# Side-chain replacements in a minibinder against RuvC

The target was RuvC from the Patescibacteria group, an endonuclease that resolves Holliday junctions. Its site was a largely helical surface with small, nonpolar side chains, exposed backbone and bordering lysines. All structures and binding effects were computed rather than measured, and may be mistaken.

Target sequence: MFQQMQNKRQPTRSSFAKQKLSGHVQNRSIAIDPGYDRMGAAVFEGSTLIHSECFEPPKGGFAERLRAIHERVAALITEYSPSSLALETLFFSKNQTTAIKVAEARGVIELAAAEASIPVVEYSPQAVKTAVTGSGNADKEGVKKMAMLLLKLPEKKRLDDEYDAIALGVAHTASYKSTPL

Starting binder, 63 residues: DPDRDREEVRFLARALLRWEEALEETPDGKDGKPIRRVYNNVRRRLLRAIRRFFRDRRRRRRQ

The predicted pose of the binder on its target:
């Protein structure tokens, strides 16, 4: 038995109300730098960084670390309601054990995005470096410096994983439009 | 491939707009110089990508 069939009008007078109709904030995105030992995360509203962190899963077995990673990403999605999630493209190296662990961490991150019905968009390391420094072969210090200047970040102690997620978010906000037009 | 070229142009143009905003918000000085350098580098890459797009599109039309 359907209840309230009345007035399902979009609240078109306010962009915030319109953006919340889908359960997601349309100009908000989350960028994740996956890792087994640490996970960087950065949340953007438009081109403005509104949150960043380096999450260290609790000590424990591999399955417990994967659960903690999934739970943290799901919590961030719940708190910030992003409309998209960015990951860096995974390239396999000769160290298959490390690549497998990173791929499994990525899997639980993608699961959290799928459970929230938000798209996952991937970026090459070269695309990230180009967006942040103008050079596809910049080093990590160059990327970090330019991200701090671009976003006017205060000097704080941050782990590299956090800066990596911030840089990924810069590339994503520069290139991704969650519009439909 | 003109379609890949078009996507690269789109990406670089949006990146350039972001760096242009940073230039406008950062007066000349120590921090303005590295920001201007990135802006110029992205602009240079954008111009090359635009030239490549039209060159590749012209070749496709002749075929």
């Amino acid at each position: 038995m359907f209840q309230q069939m009345q007035n399902k009008r979009q609240p078109t007078r306010s962009s915030f109300a319109k953006q919340k109709l889908s359960g997601h904030v349309q100009n908000r995105s989350i960028a994740i730098d996956p890792g087994y030992d640490r996970m960087g995360a950065a949340v953007f509203e438009g081109s403005t960084l509104i949150h960043s962190e380096c999450f260290e899963p609790p000590k424990g077995g591999f399955a417990e670390r994967l659960r903690a990673i999934h739970e943290r990403v799901a919590a961030l999605i719940t708190e910030y309601s992003p409309s998209s999630l960015a990951l860096e493209t995974l390239f396999f190296s000769k160290n298959q054990t490390t690549a497998i662990k990173v791929a499994e961490a990525r899997g639980v991150i993608e699961l959290a995005a799928a459970e929230a019905s938000i798209p996952v968009v991937e970026y090459s390391p070269q695309a990230v470096k180009t967006a942040v420094t103008g050079s596809g072969n910049a080093d990590k210090e160059g990327v970090k410096k330019m991200a701090m200047l671009l976003l006017k970040l205060p000097e704080k102690k941050r782990l590299d994983d956090e800066y990596d997620a911030i840089a990924l978010g810069v590339a994503h906000t520069a290139s991704y439009k969650s519009t439909p037009l | 491939d003109p379609d890949r070229d078009r996507e690269e142009v789109r990406f670089l143009a949006r990146a350039l707009l972001r760096w242009e905003e940073a230039l406008e918000e950062t007066p000349d000085g120590k921090d303005g110089k590295p920001i201007r350098r990135v802006y110029n580098n992205v602009r240079r890459r954008l111009l090359r990508a635009i030239r490549r797009f039209f060159r590749d599109r012209r070749r496709r039309r002749r075929q």

The binder used two helices. Helix 1 placed F11 against target A127, A131 and S175, and W19 against V132, M146 and L150. Helix 2 lay along target T133, G134, M146 and L149. Each mutant was built from the running best and compared with it.

## L12→A and W19→F

This helix 1 mutant ranked far lower, and the starting design remained the running best. Binder L12 had only grazed target T130, whereas W19 had hydrogen-bonded to the A131 backbone beside its nonpolar contacts. Phenylalanine lacks the indole NH for that bond, a plausible cause, although the mutant could not be placed reliably and L12→A may have contributed.

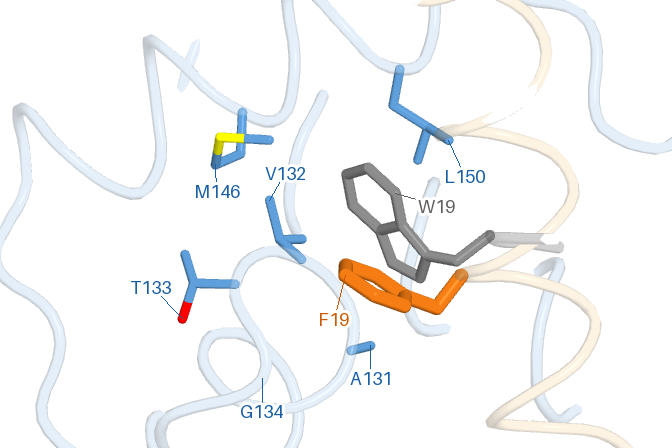
W19→F overlaid on the earlier pose near target A131, V132, M146 and L150, with the old side chain gray, the new one orange and the target blue. These views use one predicted model apiece and draw its polar contacts as dashes; only those that persist from model to model count as bonds in the text.

## R14→N and N41→R

The pair ranked higher and became the running best. On helix 1, R14 had lain against target A174, S175 and K177; the shorter N14 hydrogen-bonded to the A174 backbone and removed a positive charge near K177. On helix 2, R41 kept the asparagine's contact with target G134 and added a hydrogen bond to the T133 backbone. Either replacement could have supplied the gain.

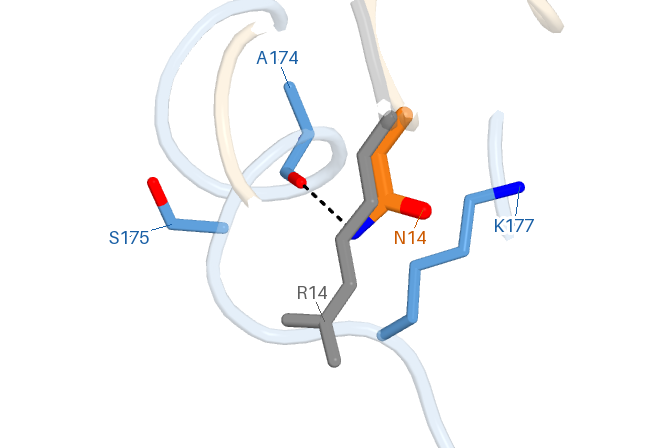
R14→N beside target A174, S175 and K177.

## F11→Y, R41→Y and R45→E

A much weaker binder was predicted, and the mutant was discarded. Binder F11 had rested against target A127, A131, A171 and S175, R41 had bonded to T133, and R45, on helix 2, had touched T130. No dependable binding position emerged, so none of the three could be singled out.

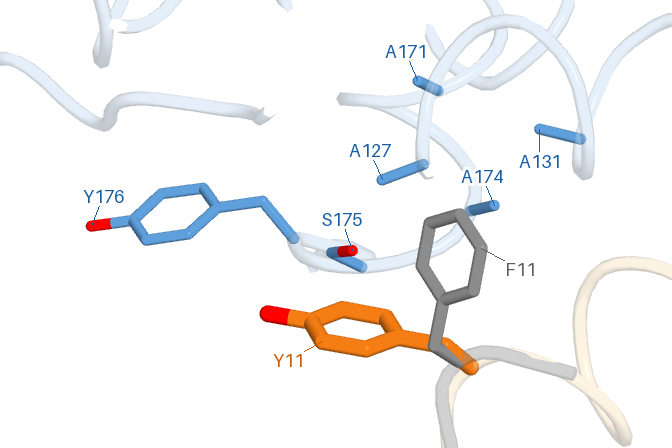
F11→Y overlaid on the earlier pose among target A127, A131, A171 and S175.

## F11→Y and R41→K

This mutant ranked lower and was also set aside. Its placement was again uncertain, although position 41 stayed positive and R45 was intact. The tyrosine hydroxyl may have suited the target's alanine-rich patch poorly, but lysine might also have failed to reproduce the arginine's bond to target T133.

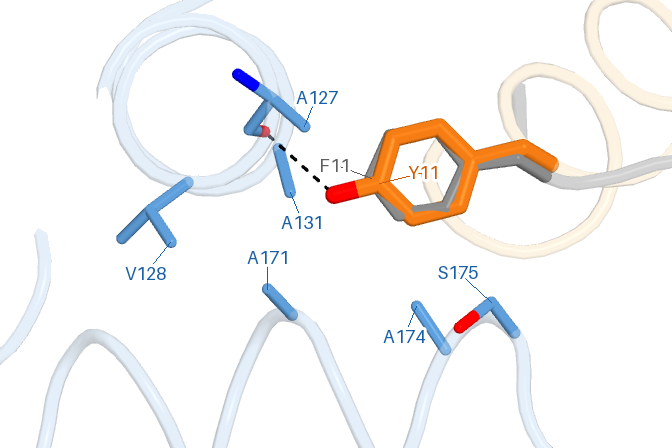
F11→Y near target A127, V128, A131 and A171.

## P34→D and R45→K

These helix 2 replacements were expected to give a stronger binder and were carried forward. Binder P34 had touched target M146 and L149; D34 kept the M146 contact and formed a salt bridge with K145. Binder K45 retained the contact with target T130 and also reached G134. The new charge pair was a likely benefit, though it was not tested alone.

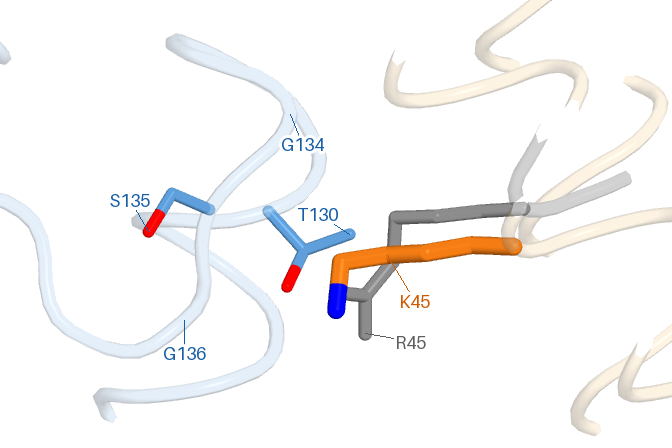
R45→K beside target T130 and G134.

## W19→I and K45→Q

The ranking fell sharply, leaving the running best unchanged. The model could not settle on a complex. Isoleucine offered neither the tryptophan's broad ring nor its hydrogen bond to target A131, while glutamine removed the binder's charge beside T130 and G134.

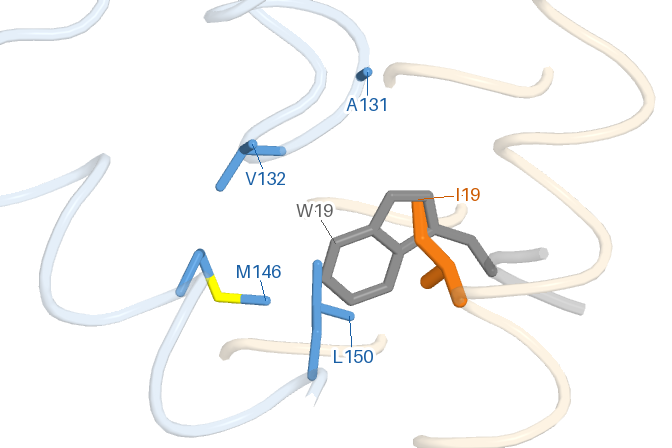
W19→I near target A131, V132, M146 and L150.

## D3→E and E8→V

The mutant ranked about the same and was not retained. Both positions lay early in helix 1, and neither touched the target consistently before or after replacement.

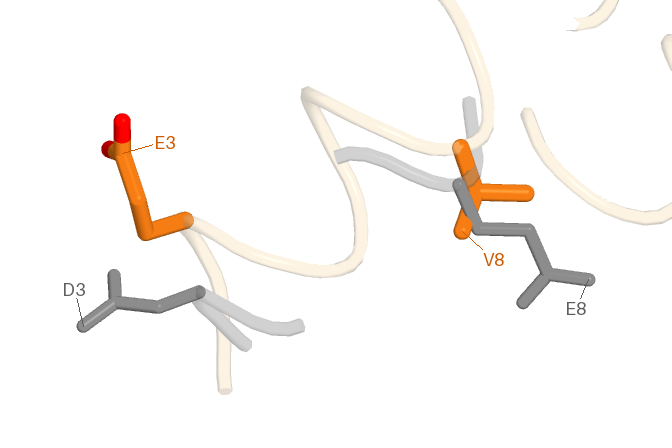
D3→E and E8→V, with no target residue close enough to be drawn.

## F11→D and I35→R

Predicted binding was much weaker, and both replacements were dropped. Binder D11 only brushed target A127 and T130, suggesting that a small, charged group could not substitute for the ring. On helix 2, I35 had grazed target M146, whereas R35 hydrogen-bonded to the L149 backbone. The binder shifted, however: W19 lost its bond to target A131 and its contact with V132, and binder E25 lost its salt bridge with K152.

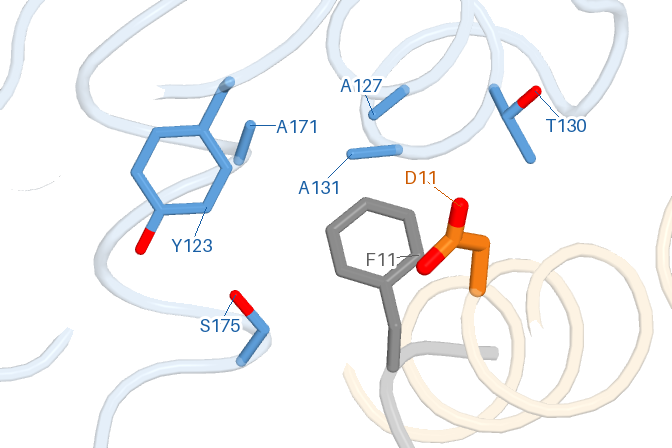
F11→D near target A127, T130, A131 and A171.

## V38→A and V42→L

This helix 2 pair ranked far lower and was rejected. Binder V38 had fitted against target T133 and M146, which the smaller alanine scarcely reached. L42 met target T130 and G134 more fully than valine had, and binder R18 gained a hydrogen bond to the V170 backbone. Those gains apparently did not offset the thinner packing at position 38.

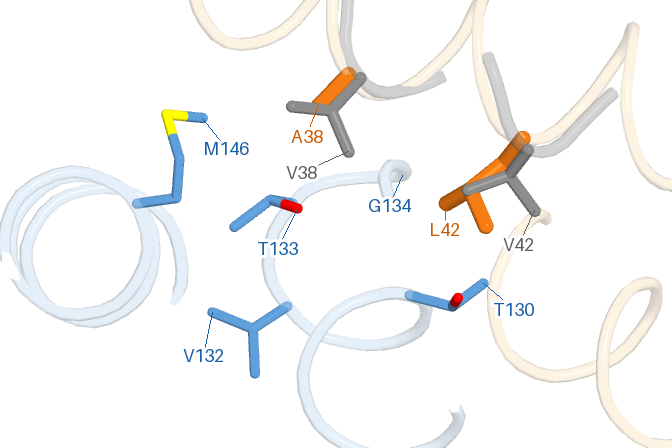
V38→A and V42→L beside target T130, T133, G134 and M146.

## A15→L and R41→V

The ranking was essentially unchanged, so the running best stood. On helix 1, A15 had just reached target A174, whereas L15 lay against both A131 and A174. Binder V41 still touched G134 but could not form the side-chain bond to T133. Elsewhere, binder I35 gained target L149, while F11 lost A127 and A171. Gains and losses may have cancelled.

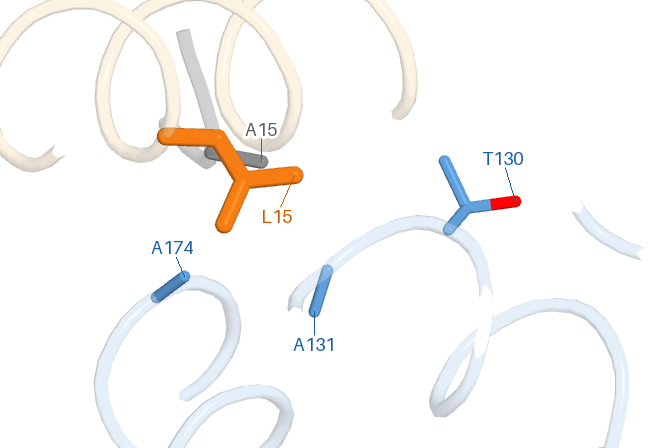
A15→L near target T130, A131 and A174.

## E24→A, V42→L and I50→L

Together these ranked higher and formed the new running best. Binder L42 again turned a marginal contact with target T130 and G134 into a fuller one, this time with V38 intact, which pointed to V38→A as the earlier liability. Positions 24 (helix 1) and 50 (helix 2) stayed clear of the target, although indirect effects remained possible.

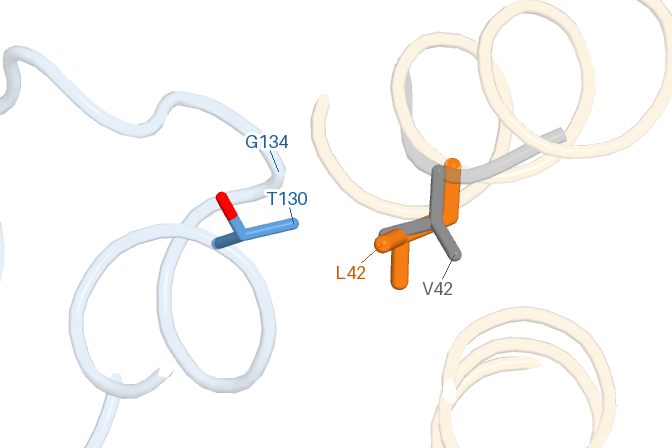
V42→L against target T130 and G134.

## W19→Q, E25→Y and D31→E

The mutant was expected to be a far weaker binder and was not kept. Binder Q19 bonded to the target's V132 backbone instead of A131 and still touched L150, but lost M146. On helix 1, Y25 gave up the salt bridge with target K152; on helix 2, E31 preserved the L149 contact. Binder R18 gained a bond to T173, but R10 and K30 approached target K177 and K145, respectively, bringing like charges together. Lost packing and poorer charge pairing probably both mattered.

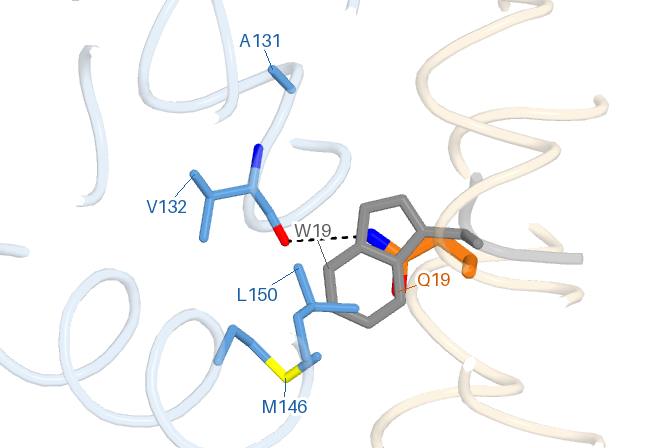
W19→Q near target A131, V132, M146 and L150.

## L12→A and V38→I

A large drop in rank followed, and neither replacement was adopted. No trustworthy binding arrangement was found. Isoleucine may have crowded target T133 and M146, where valine had fitted. Alternatively, since both mutants containing L12→A fared badly, that leucine may have supported the binder's fold despite its faint contact with target T130.

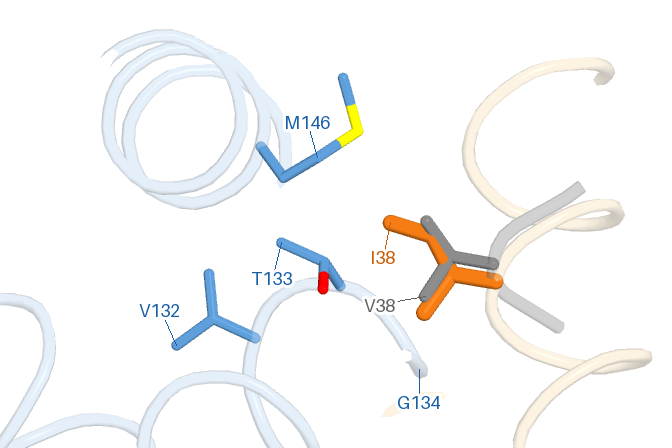
V38→I near target V132, T133, G134 and M146.

## N14→H, R18→Y and W19→I

This helix 1 triple ranked much lower and was abandoned. Binder H14 bonded to the target's S175 backbone instead of A174. R18 had touched target S47 and bonded to the L150 backbone; Y18 lost that bond and lay against S47, V170 and A174. Binder I19 retained only L150, consistent with a need for tryptophan's size and hydrogen-bond donor, although the replacements were not separated.

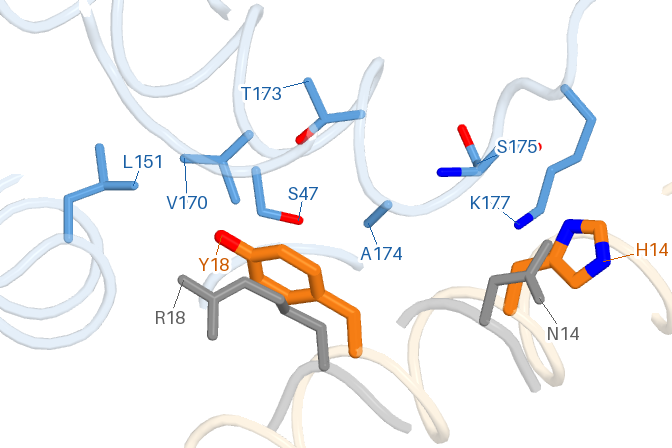
R18→Y and N14→H near target S47, V170, A174, S175 and K177.

## P2→V and R6→E

The mutant ranked higher and took over as the running best. Neither position, both near the start of helix 1, made lasting contact with the target before or after, so the contacts did not explain the gain.

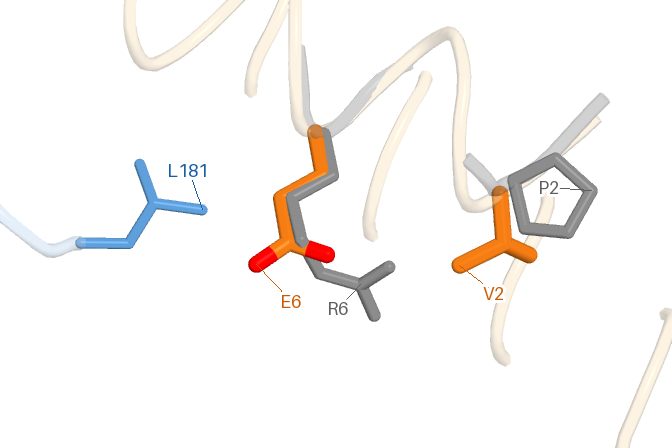
R6→E and P2→V with target L181.

## F11→I and I35→K

Much weaker binding was predicted, and the running best was kept. Binder I11 touched target S175 but lost A127 and A131, suggesting that it could not span the patch as phenylalanine had. Binder K35 exchanged a slight contact with target M146 for one with L149; its own effect was unresolved.

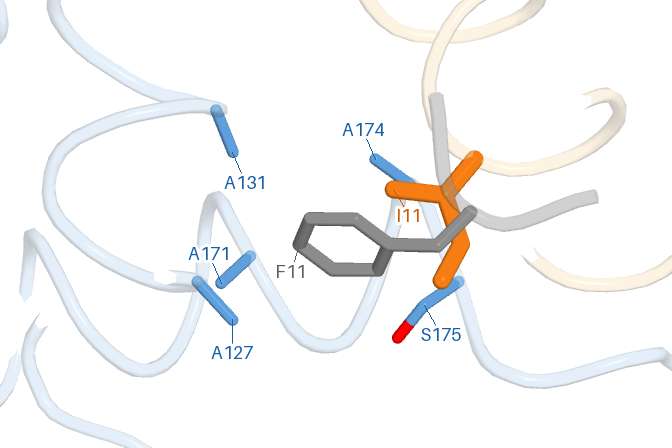
F11→I near target A127, A131 and S175.

## The best design and the target's preferences

The best design combined P2→V, R6→E, R14→N, E24→A, P34→D, N41→R, V42→L, R45→K and I50→L. It ranked far higher than the start, and its interface was predicted with confidence.

Final sequence: DVDRDEEEVRFLANALLRWEEALAETPDGKDGKDIRRVYNRLRRKLLRALRRFFRDRRRRRRQ

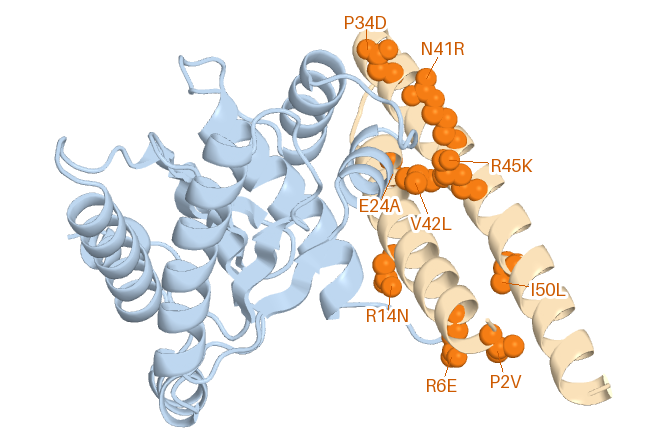
The final complex, with the target pale blue, the binder pale orange and side chains that differ from the start as orange spheres.

The predictions favored two aromatic anchors on binder helix 1: phenylalanine at 11 over target A127, A131 and S175, and tryptophan at 19, bonded to the A131 backbone and covering V132, M146 and L150. Binder R18 lay alongside, against target S47 and L150. On helix 2, they favored valine at 38 against target T133 and M146, and leucine at 42 against T130 and G134. At the rim, acidic binder residues at 25 and 34 paired with target K152 and K145. Binder R41 bonded to the T133 backbone, though a mutant with V41 and L15 ranked similarly.

The predictions argued against replacing F11 or W19, resizing V38, shortening L12 or bringing positive charges near the target's lysines. Because every mutant combined replacements, these preferences remained inferences.